The binder covered a mixed surface on the target, a ribosomal protein S18 acetylase RimI-like enzyme: charged helices, strands bearing hydrophobic side chains, and the loops around them. All structures and outcomes here were computational predictions, and none was confirmed by experiment.

Target sequence: MTVLHRISPAMASHYKAVRLRALLDTPNAFGSTYLRESQFTEEEWSKRAANLDGERAVGYLALDGGQYCGIVGCFMHEDDPLKANLVSMWVAPEYRRLGVGRLLVDAVQSWAADRGVKTLLLMVTSCNQDAMEFYRRIGFSMTGRTEPYPNDPALIEHEMSTQLA

Starting minibinder, 64 residues: MTTLEELMEMARTSSEAQKGLMMQLMSALGVPVTPEDNNAESLIRAAEGMSKEDRQRLFRFMMN

Here is the predicted structure of the unmutated complex.
């Protein structure tokens, strides 16, 4: 049975462990690398966890059978309180297609909707067809907006969105 | 807290590695930063000079 734990400074060590696994597993899915983030201090991991534990942001870790197997974050836009971005999404390969990803996204959607968010946005790189298909299946669609990927200009990111009740 | 205030706090409290990430992402957004700018004061000034849209993009990359 998969359960979700909110990310907080008390969860910083678990947050660190899951984040570093995500960077090793999918090195081209994030704007950072394992090599860089493994050098972050414990205080830094605590502050990063705190940034996901505020009025305008949330993070979740997925735990199943004593194993942390997924992560997601979300933050509200400064200039438009009706919009939020889903970020830092990762599910361990052995847990993919077992409902963990949907559980994580559902939690973000509920958190955002409770705060009056109407549009949940995300960016997905053009080379990640599995993620695009996953998001489409759970109700996201392409907005048509693209941006260059900052760490590799040969890649682009596609914006996807879903409307919240 | 505004996106600018969050970026300023990140710059003030970050290790050299995290400042390096911030600088790399700023450079990718077209902000004129150099290796000599790897310090809190310089990164704060750079963030202050960015548009609201570019600050939001930087913050999203930092949170991703």
């Amino acid at each position: 049975m998969t359960v979700l734990h909110r990310i907080s400074p008390a969860m910083a060590s678990h947050y660190k462990a899951v984040r570093l696994r995500a960077l090793l597993d999918t090195p081209n899915a994030f704007g950072s690398t394992y090599l860089r983030e493994s050098q972050f201090t414990e205080e830094e991991w605590s502050k990063r966890a705190a940034n996901l534990d505020g009025e305008r942001a949330v993070g979740y870790l997925a735990l199943d059978g004593g194993q942390y197997c997924g992560i997601v974050g979300c933050f509200m836009h400064e200039d438009d309180p009706l919009k939020a971005n889903l970020v830092s999404m990762w599910v361990a390969p052995e847990y993919r297609r077992l409902g963990v990803g949907r559980l994580l996204v559902d939690a973000v959607q509920s958190w955002a909707a409770d705060r009056g968010v109407k549009t949940l946005l995300l960016m997905v790189t053009s080379c990640n067809q599995d993620a695009m298909e996953f998001y489409r299946r759970i109700g996201f669609s392409m907005t048509g907006r693209t941006e260059p990927y900052p760490n590799d200009p040969a890649l682009i990111e596609h914006e996807m969105s879903t409307q919240l009740a | 807290m505004t996106t600018l205030e969050e970026l300023m706090e990140m710059a003030r409290t970050s290790s050299e590695a995290q400042k390096g990430l911030m600088m790399q992402l700023m450079s990718a957004l077209g902000v004129p930063v150099t290796p000599e700018d790897n310090n809190a004061e310089s990164l704060i000034r750079a963030a202050e000079g960015m548009s609201k849209e570019d600050r939001q993009r930087l913050f999203r990359f930092m949170m991703n």

Each trial was made from, and compared with, the best design up to that point, called the parent sequence.

## Trial 1: S15D

Binder Ser15, in a loop, hydrogen bonded to target Glu44. Under S15D, predicted binding was better, and the substitution was carried forward. Asp15 lay against target Phe40 and hydrogen bonded to both the backbone and side chain of Thr41. Those bonds, with others gained elsewhere, probably outweighed the cost of placing a carboxylate near Glu44.

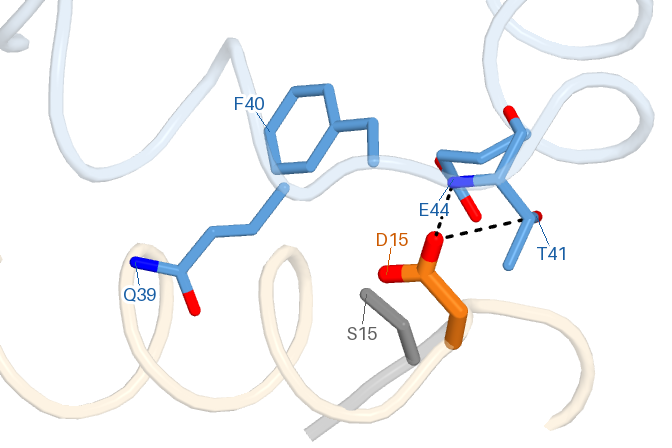
S15D, with the old side chain in gray, the new one in orange, and target Gln39, Phe40, Thr41 and Glu44 in blue. Throughout, dashed lines are the polar contacts of just the one model drawn; the text counts only contacts that most of the models share.

## Trial 2: D15T and M63V

Binder Asp15 held target Thr41, while Met63, in the binder's last helix, touched target Asn51 and Phe75. The predicted verdict on D15T with M63V was a large loss. Thr15 made no bonds to Thr41, and the shorter Val63 reached Phe75 but not Asn51. Either change could have been responsible.

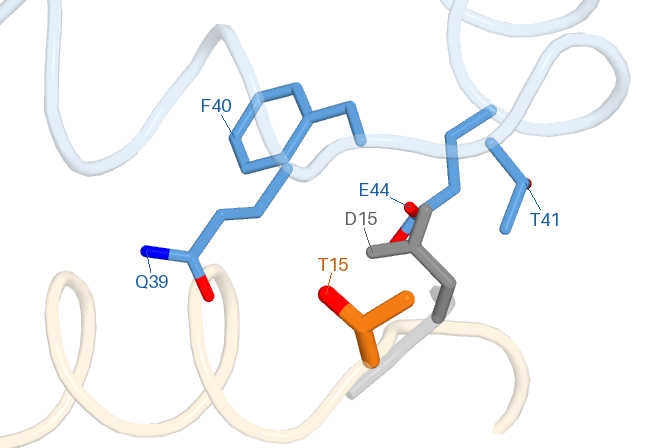
D15T beside target Phe40, Thr41 and Glu44.

## Trial 3: D15Y

This trial replaced only binder Asp15, the partner of target Thr41. With D15Y, the modelled association seemed to deteriorate sharply. Tyr15 rested against target Thr41 and Glu44 but lost the Thr41 hydrogen bonds, and binder Gln18 let go of target Glu44 and Arg48. Bulk apparently could not replace a well-placed hydrogen bond acceptor.

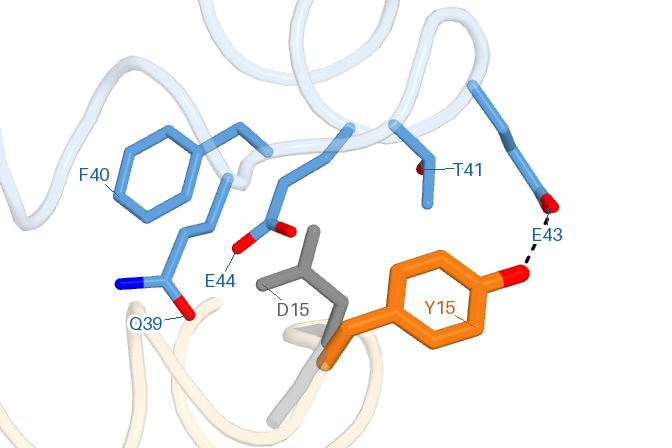
D15Y near target Phe40, Thr41, Glu43 and Glu44.

## Trial 4: T2N and N64E

Binder Thr2 touched target Glu78, and the binder's terminal Asn64 hydrogen bonded to target Arg19, Phe30 and Ser88. Under T2N and N64E, predicted binding was much worse. Asn2 still touched Glu78. Glu64 lost the bonds to the target backbone and sat near target Glu157, so repulsion may have contributed, although neither substitution was tested alone.

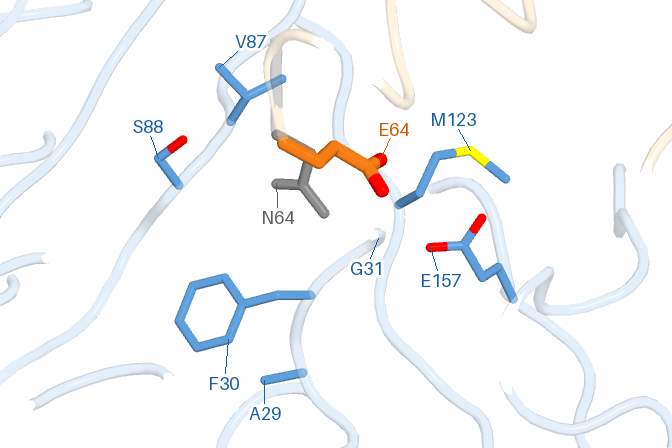
N64E among target Phe30, Val87, Ser88 and Glu157.

## Trial 5: T2S, D15S and Q24S

Binder Thr2 met target Glu78, Asp15 bonded to target Thr41, and Gln24, in the second helix, bonded to target Arg36 and Asn151. The computed verdict on the three serines was a loss. Ser2 and Ser24 only grazed the target, and Ser15 gave up Thr41. Undoing the first trial's gain plausibly explained at least part of the drop.

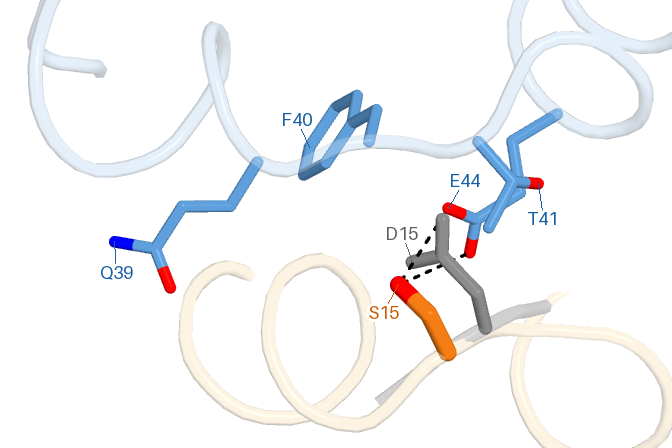
D15S beside target Phe40, Thr41 and Glu44.

## Trial 6: L21F, R60G and M63E

Binder Leu21 sat against target Ser32 and Arg36. Binder Arg60 and Met63 both covered target Phe75, with Arg60 also forming salt bridges to target Glu147 and Glu157. With L21F, R60G and M63E, predicted association seemed to weaken greatly. The binder could not be placed reliably, leaving no contacts to interpret. Removing the arginine and putting charge beside an aromatic ring were both plausible liabilities.

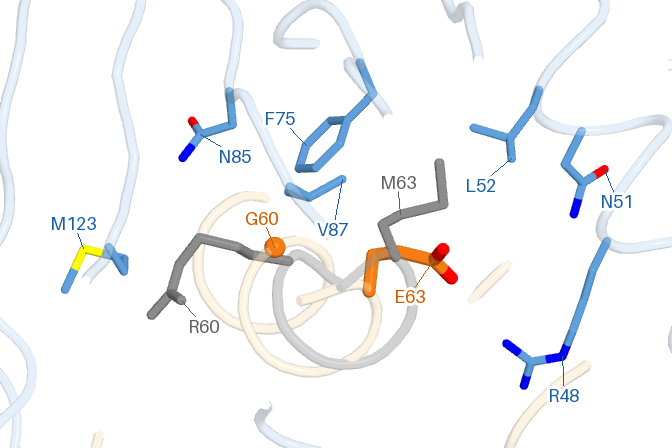
M63E and R60G with target Asn51, Leu52, Phe75 and Met123.

## Trial 7: T3G and R60P

Binder Thr3, in the first helix, hydrogen bonded to target Glu78, and binder Arg60 lay across target Phe75 and Met123. Under T3G and R60P, computed binding was far worse, and again no trustworthy arrangement emerged. Proline cannot donate a backbone hydrogen bond, so it may have distorted the last helix besides removing the arginine's salt bridges.

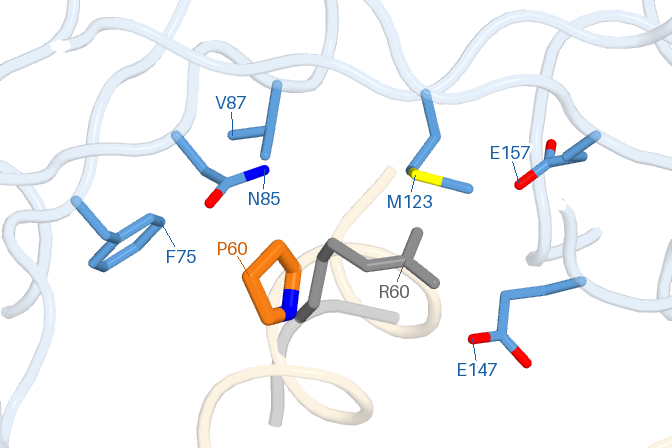
R60P with target Phe75, Met123, Glu147 and Glu157.

## Trial 8: Q18I and F61M

Binder Gln18, in the second helix, touched target Phe40 and Glu44 and bonded to Arg48, while binder Phe61 leaned on target Pro150. The prediction for Q18I with F61M was a loss. Both replacements kept their packing partners, but Ile18 could not bond to Arg48. A branched side chain may have fitted poorly, or methionine may have matched proline less well than a flat ring did.

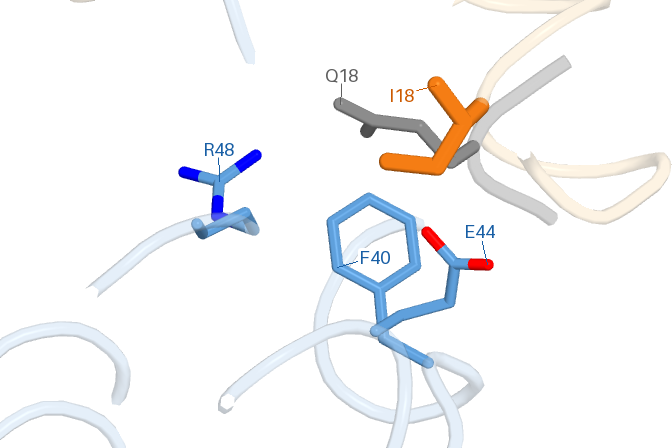
Q18I beside target Phe40, Glu44 and Arg48.

## Trial 9: T2N and M10Y

Binder Thr2 contacted target Glu78, and Met10, in the first helix, only brushed target Asn51. With T2N and M10Y, the modelled association appeared much poorer. Asn2 kept its contact and Tyr10 found no consistent partner, which explained little. Binder Asp15 lost its bonds to target Thr41, however, suggesting an indirect shift of that loop.

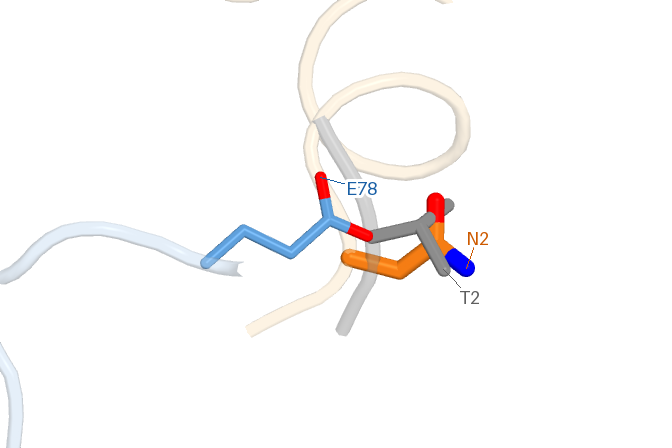
T2N beside target Glu78.

## Trial 10: E16P, Q18A and Q24H

In the binder's second helix, Glu16 had no lasting target contact, Gln18 bonded to target Arg48, and Gln24 bonded to target Arg36 and Asn151. Under E16P, Q18A and Q24H, predicted binding was better, and all three entered the parent sequence.

Ala18 still met Phe40 and Glu44 on the target, so the Arg48 bond looked dispensable. His24 lay against Arg36 and kept the Asn151 bond. Pro16 stayed off the target but may have steadied the start of the helix, where proline often fits well. The individual contributions could not be separated.

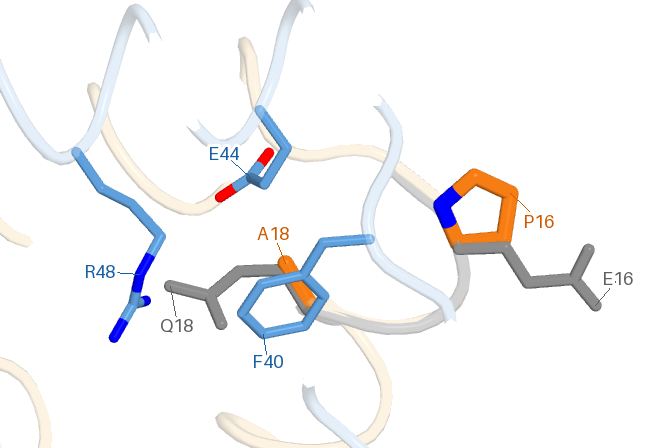
Q18A and E16P with target Phe40, Glu44 and Arg48.

## Trial 11: F61Y

Binder Phe61 rested on target Pro150. The computed verdict on F61Y was neutral, so the parent sequence stayed. Tyr61 kept that contact and hydrogen bonded to target Glu147 and Glu157, but binder Arg60 lost its salt bridge to Glu157. The hydroxyl probably just traded one polar interaction for another.

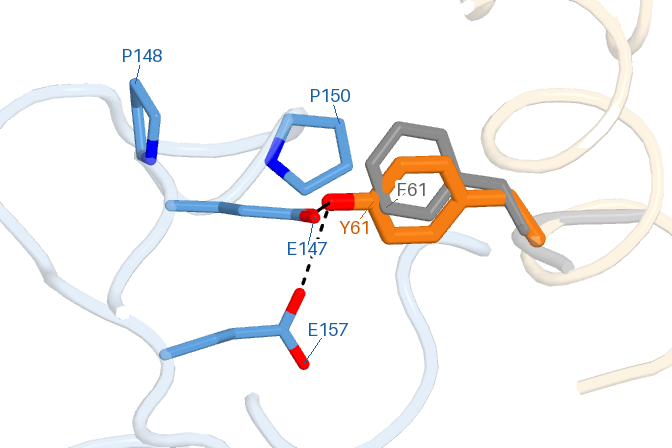
F61Y among target Glu147, Pro150 and Glu157.

## Trial 12: D15I, H24E and R57K

Binder Asp15 bonded to target Thr41, His24 to target Asn151, and Arg57, in the last helix, paired with target Glu147. With D15I, H24E and R57K, predicted association seemed to fall steeply. Lys57 preserved its salt bridge and Glu24 gained one to target Arg36, but Ile15 touched only target Phe40. Losing the aspartate's hydrogen bonds was the likeliest cause.

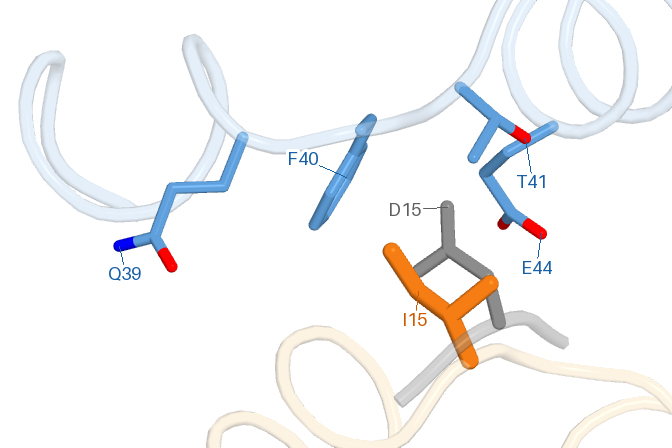
D15I beside target Phe40, Thr41 and Glu44.

## Trial 13: H24S, Q56M and R57K

Binder His24, Gln56 and Arg57 made polar contacts with target Asn151, Asp79 and Glu147, respectively. Under H24S, Q56M and R57K, predicted binding was essentially unaffected, and none was kept. Ser24 hardly reached the target, and Lys57 touched Glu147 without a salt bridge. Met56 settled against target Phe75 and His77, perhaps offsetting those losses.

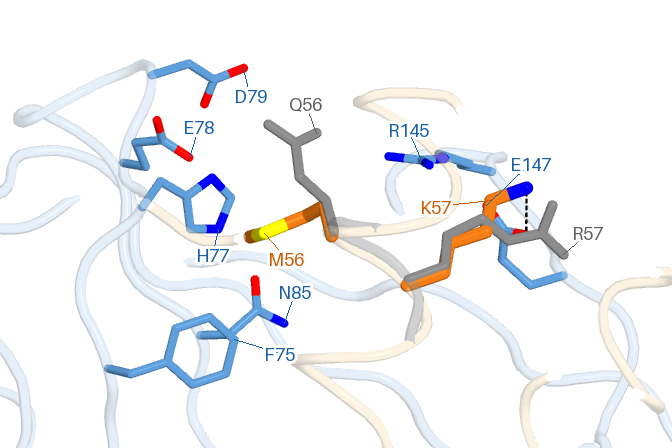
R57K and Q56M with target Phe75, His77, Asp79 and Glu147.

## Trial 14: K52L, F59H and R60K

In the binder's last helix, Lys52 paired with target Asp79, Phe59 touched target Phe75, and Arg60 bridged target Glu147 and Glu157. The predicted verdict on K52L, F59H and R60K was a heavy loss. Leu52 lost the salt bridge, and His59 offered Phe75 a more polar ring. Lys60 kept Glu147 but missed Glu157 and approached the target's positive Arg145. These costs may have added up.

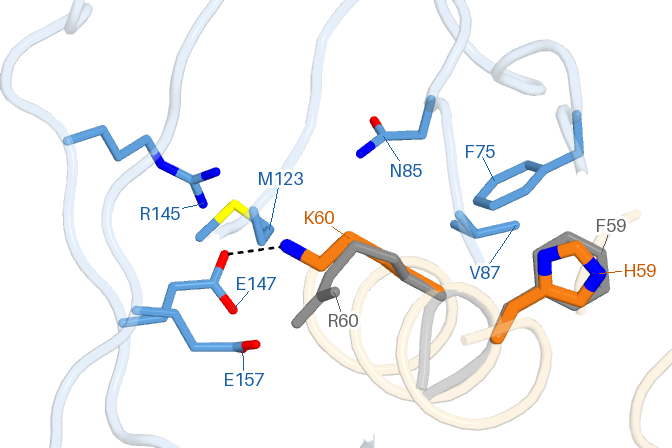
R60K and F59H with target Phe75, Arg145, Glu147 and Glu157.

## Trial 15: K52R

Binder Lys52 formed a salt bridge with target Asp79. With K52R, the modelled association seemed to hold, and the parent sequence was unchanged. Arg52 paired with both Glu78 and Asp79 on the target. Extra charge pairing on a surface loop probably added little because water competes for those groups.

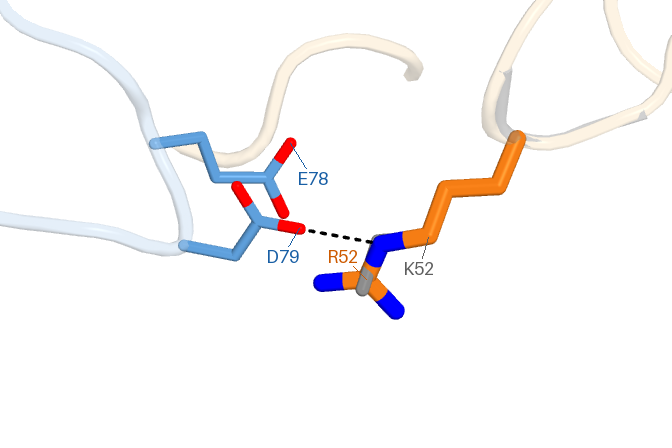
K52R beside target Glu78 and Asp79.

## Trial 16: A18I, F59L and F61M

Binder Ala18 touched target Phe40 and Glu44, Phe59 touched target Phe75, and Phe61 touched target Pro150. Under A18I, F59L and F61M, computed binding was far worse. Each replacement kept the same partners, although binder Arg60 lost target Glu157. Shape may have mattered more than hydrophobicity alone, but Ile18 and Met61 came together here as in trial 8, so neither could be singled out.

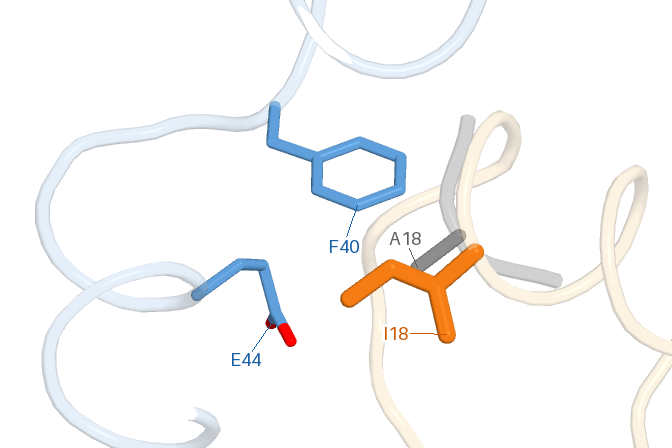
A18I beside target Phe40 and Glu44.

## Trial 17: D15G, L21E and R57P

Binder Asp15 held target Thr41, Leu21 lay on target Ser32 and Arg36, and Arg57 paired with target Glu147. The prediction for D15G, L21E and R57P was a large loss. Glu21 gained a salt bridge to Arg36, but Gly15 lost Thr41 and Pro57 scarcely reached Glu147. The missing bonds and a proline inside a helix likely outweighed the new pairing.

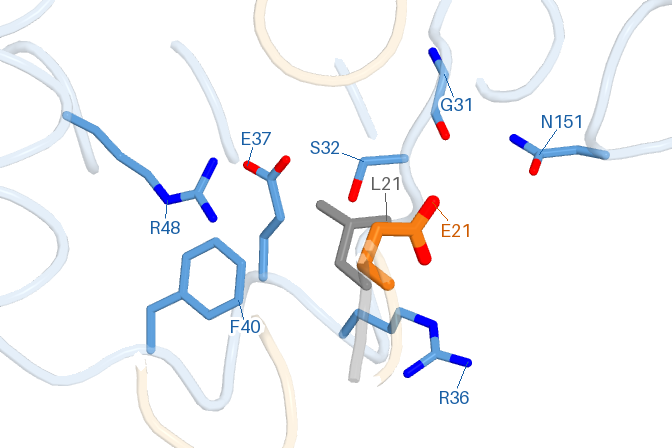
L21E among target Ser32, Arg36 and Phe40.

## Trial 18: T13S and L25G

Binder Thr13, in a loop, touched target Lys47, and Leu25, in the second helix, touched target Pro150. With T13S and L25G, predicted association seemed to improve, and both were kept. Ser13 hydrogen bonded to target Glu44, Gly25 had no stable contact, and binder Glu53 gained a salt bridge to target Arg145. The smaller side chains may have let the binder settle differently, though neither was tested alone.

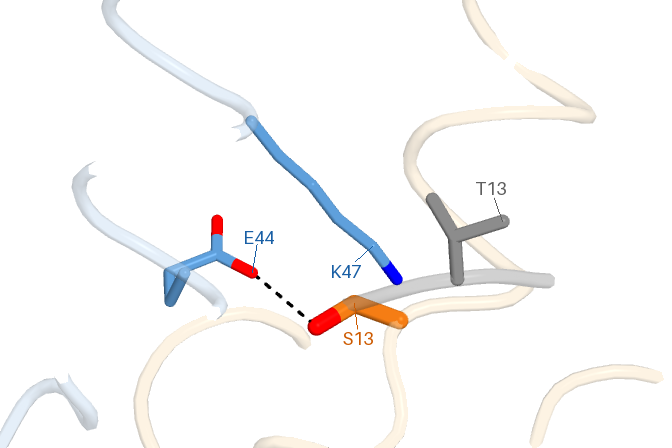
T13S beside target Glu44 and Lys47.

## The resulting design

The best design carried T13S, S15D, E16P, Q18A, Q24H and L25G. It was predicted to bind far better than the starting sequence, with a confidently modelled interface.

Final sequence: MTTLEELMEMARSSDPAAKGLMMHGMSALGVPVTPEDNNAESLIRAAEGMSKEDRQRLFRFMMN

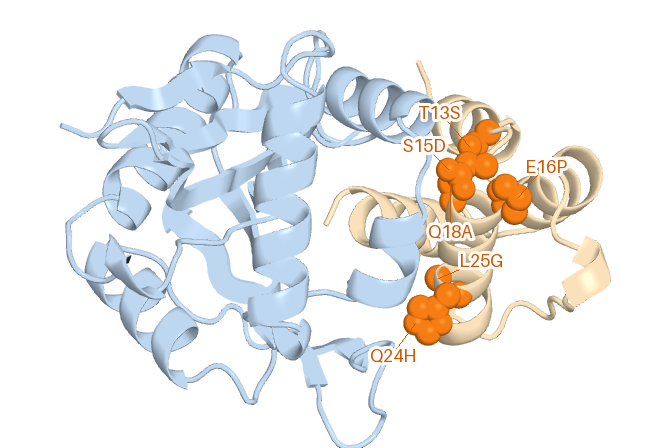
The final complex, with the target in pale blue, the binder in pale orange, and side chains that differ from the start as orange spheres.

The predictions most clearly favored aspartate at binder position 15, hydrogen bonding to target Thr41. Serine and tyrosine did worse there alone, as did combinations containing threonine, isoleucine or glycine. Nearby, they favored Ser13 by target Glu44, a small Ala18 against target Phe40, and His24 by target Asn151, along with Pro16 and Gly25, though all of these arrived in groups.

On the binder's last helix, the favored pattern was Arg60 reaching across target Phe75 and Met123 to Glu147, Phe59 and Met63 against target Phe75, and an aromatic ring at position 61 against target Pro150. Just beyond, binder Asn64 bonded to the target backbone at Ser88. Most of this evidence also came from combined substitutions.

The predictions argued against proline within that helix, acids at binder positions 63 and 64, and isoleucine at 18 combined with loss of the ring at 61. Extra polar contacts from Arg52 or Tyr61 brought no predicted gain, and new salt bridges to target Arg36 never rescued a design that had given up Asp15.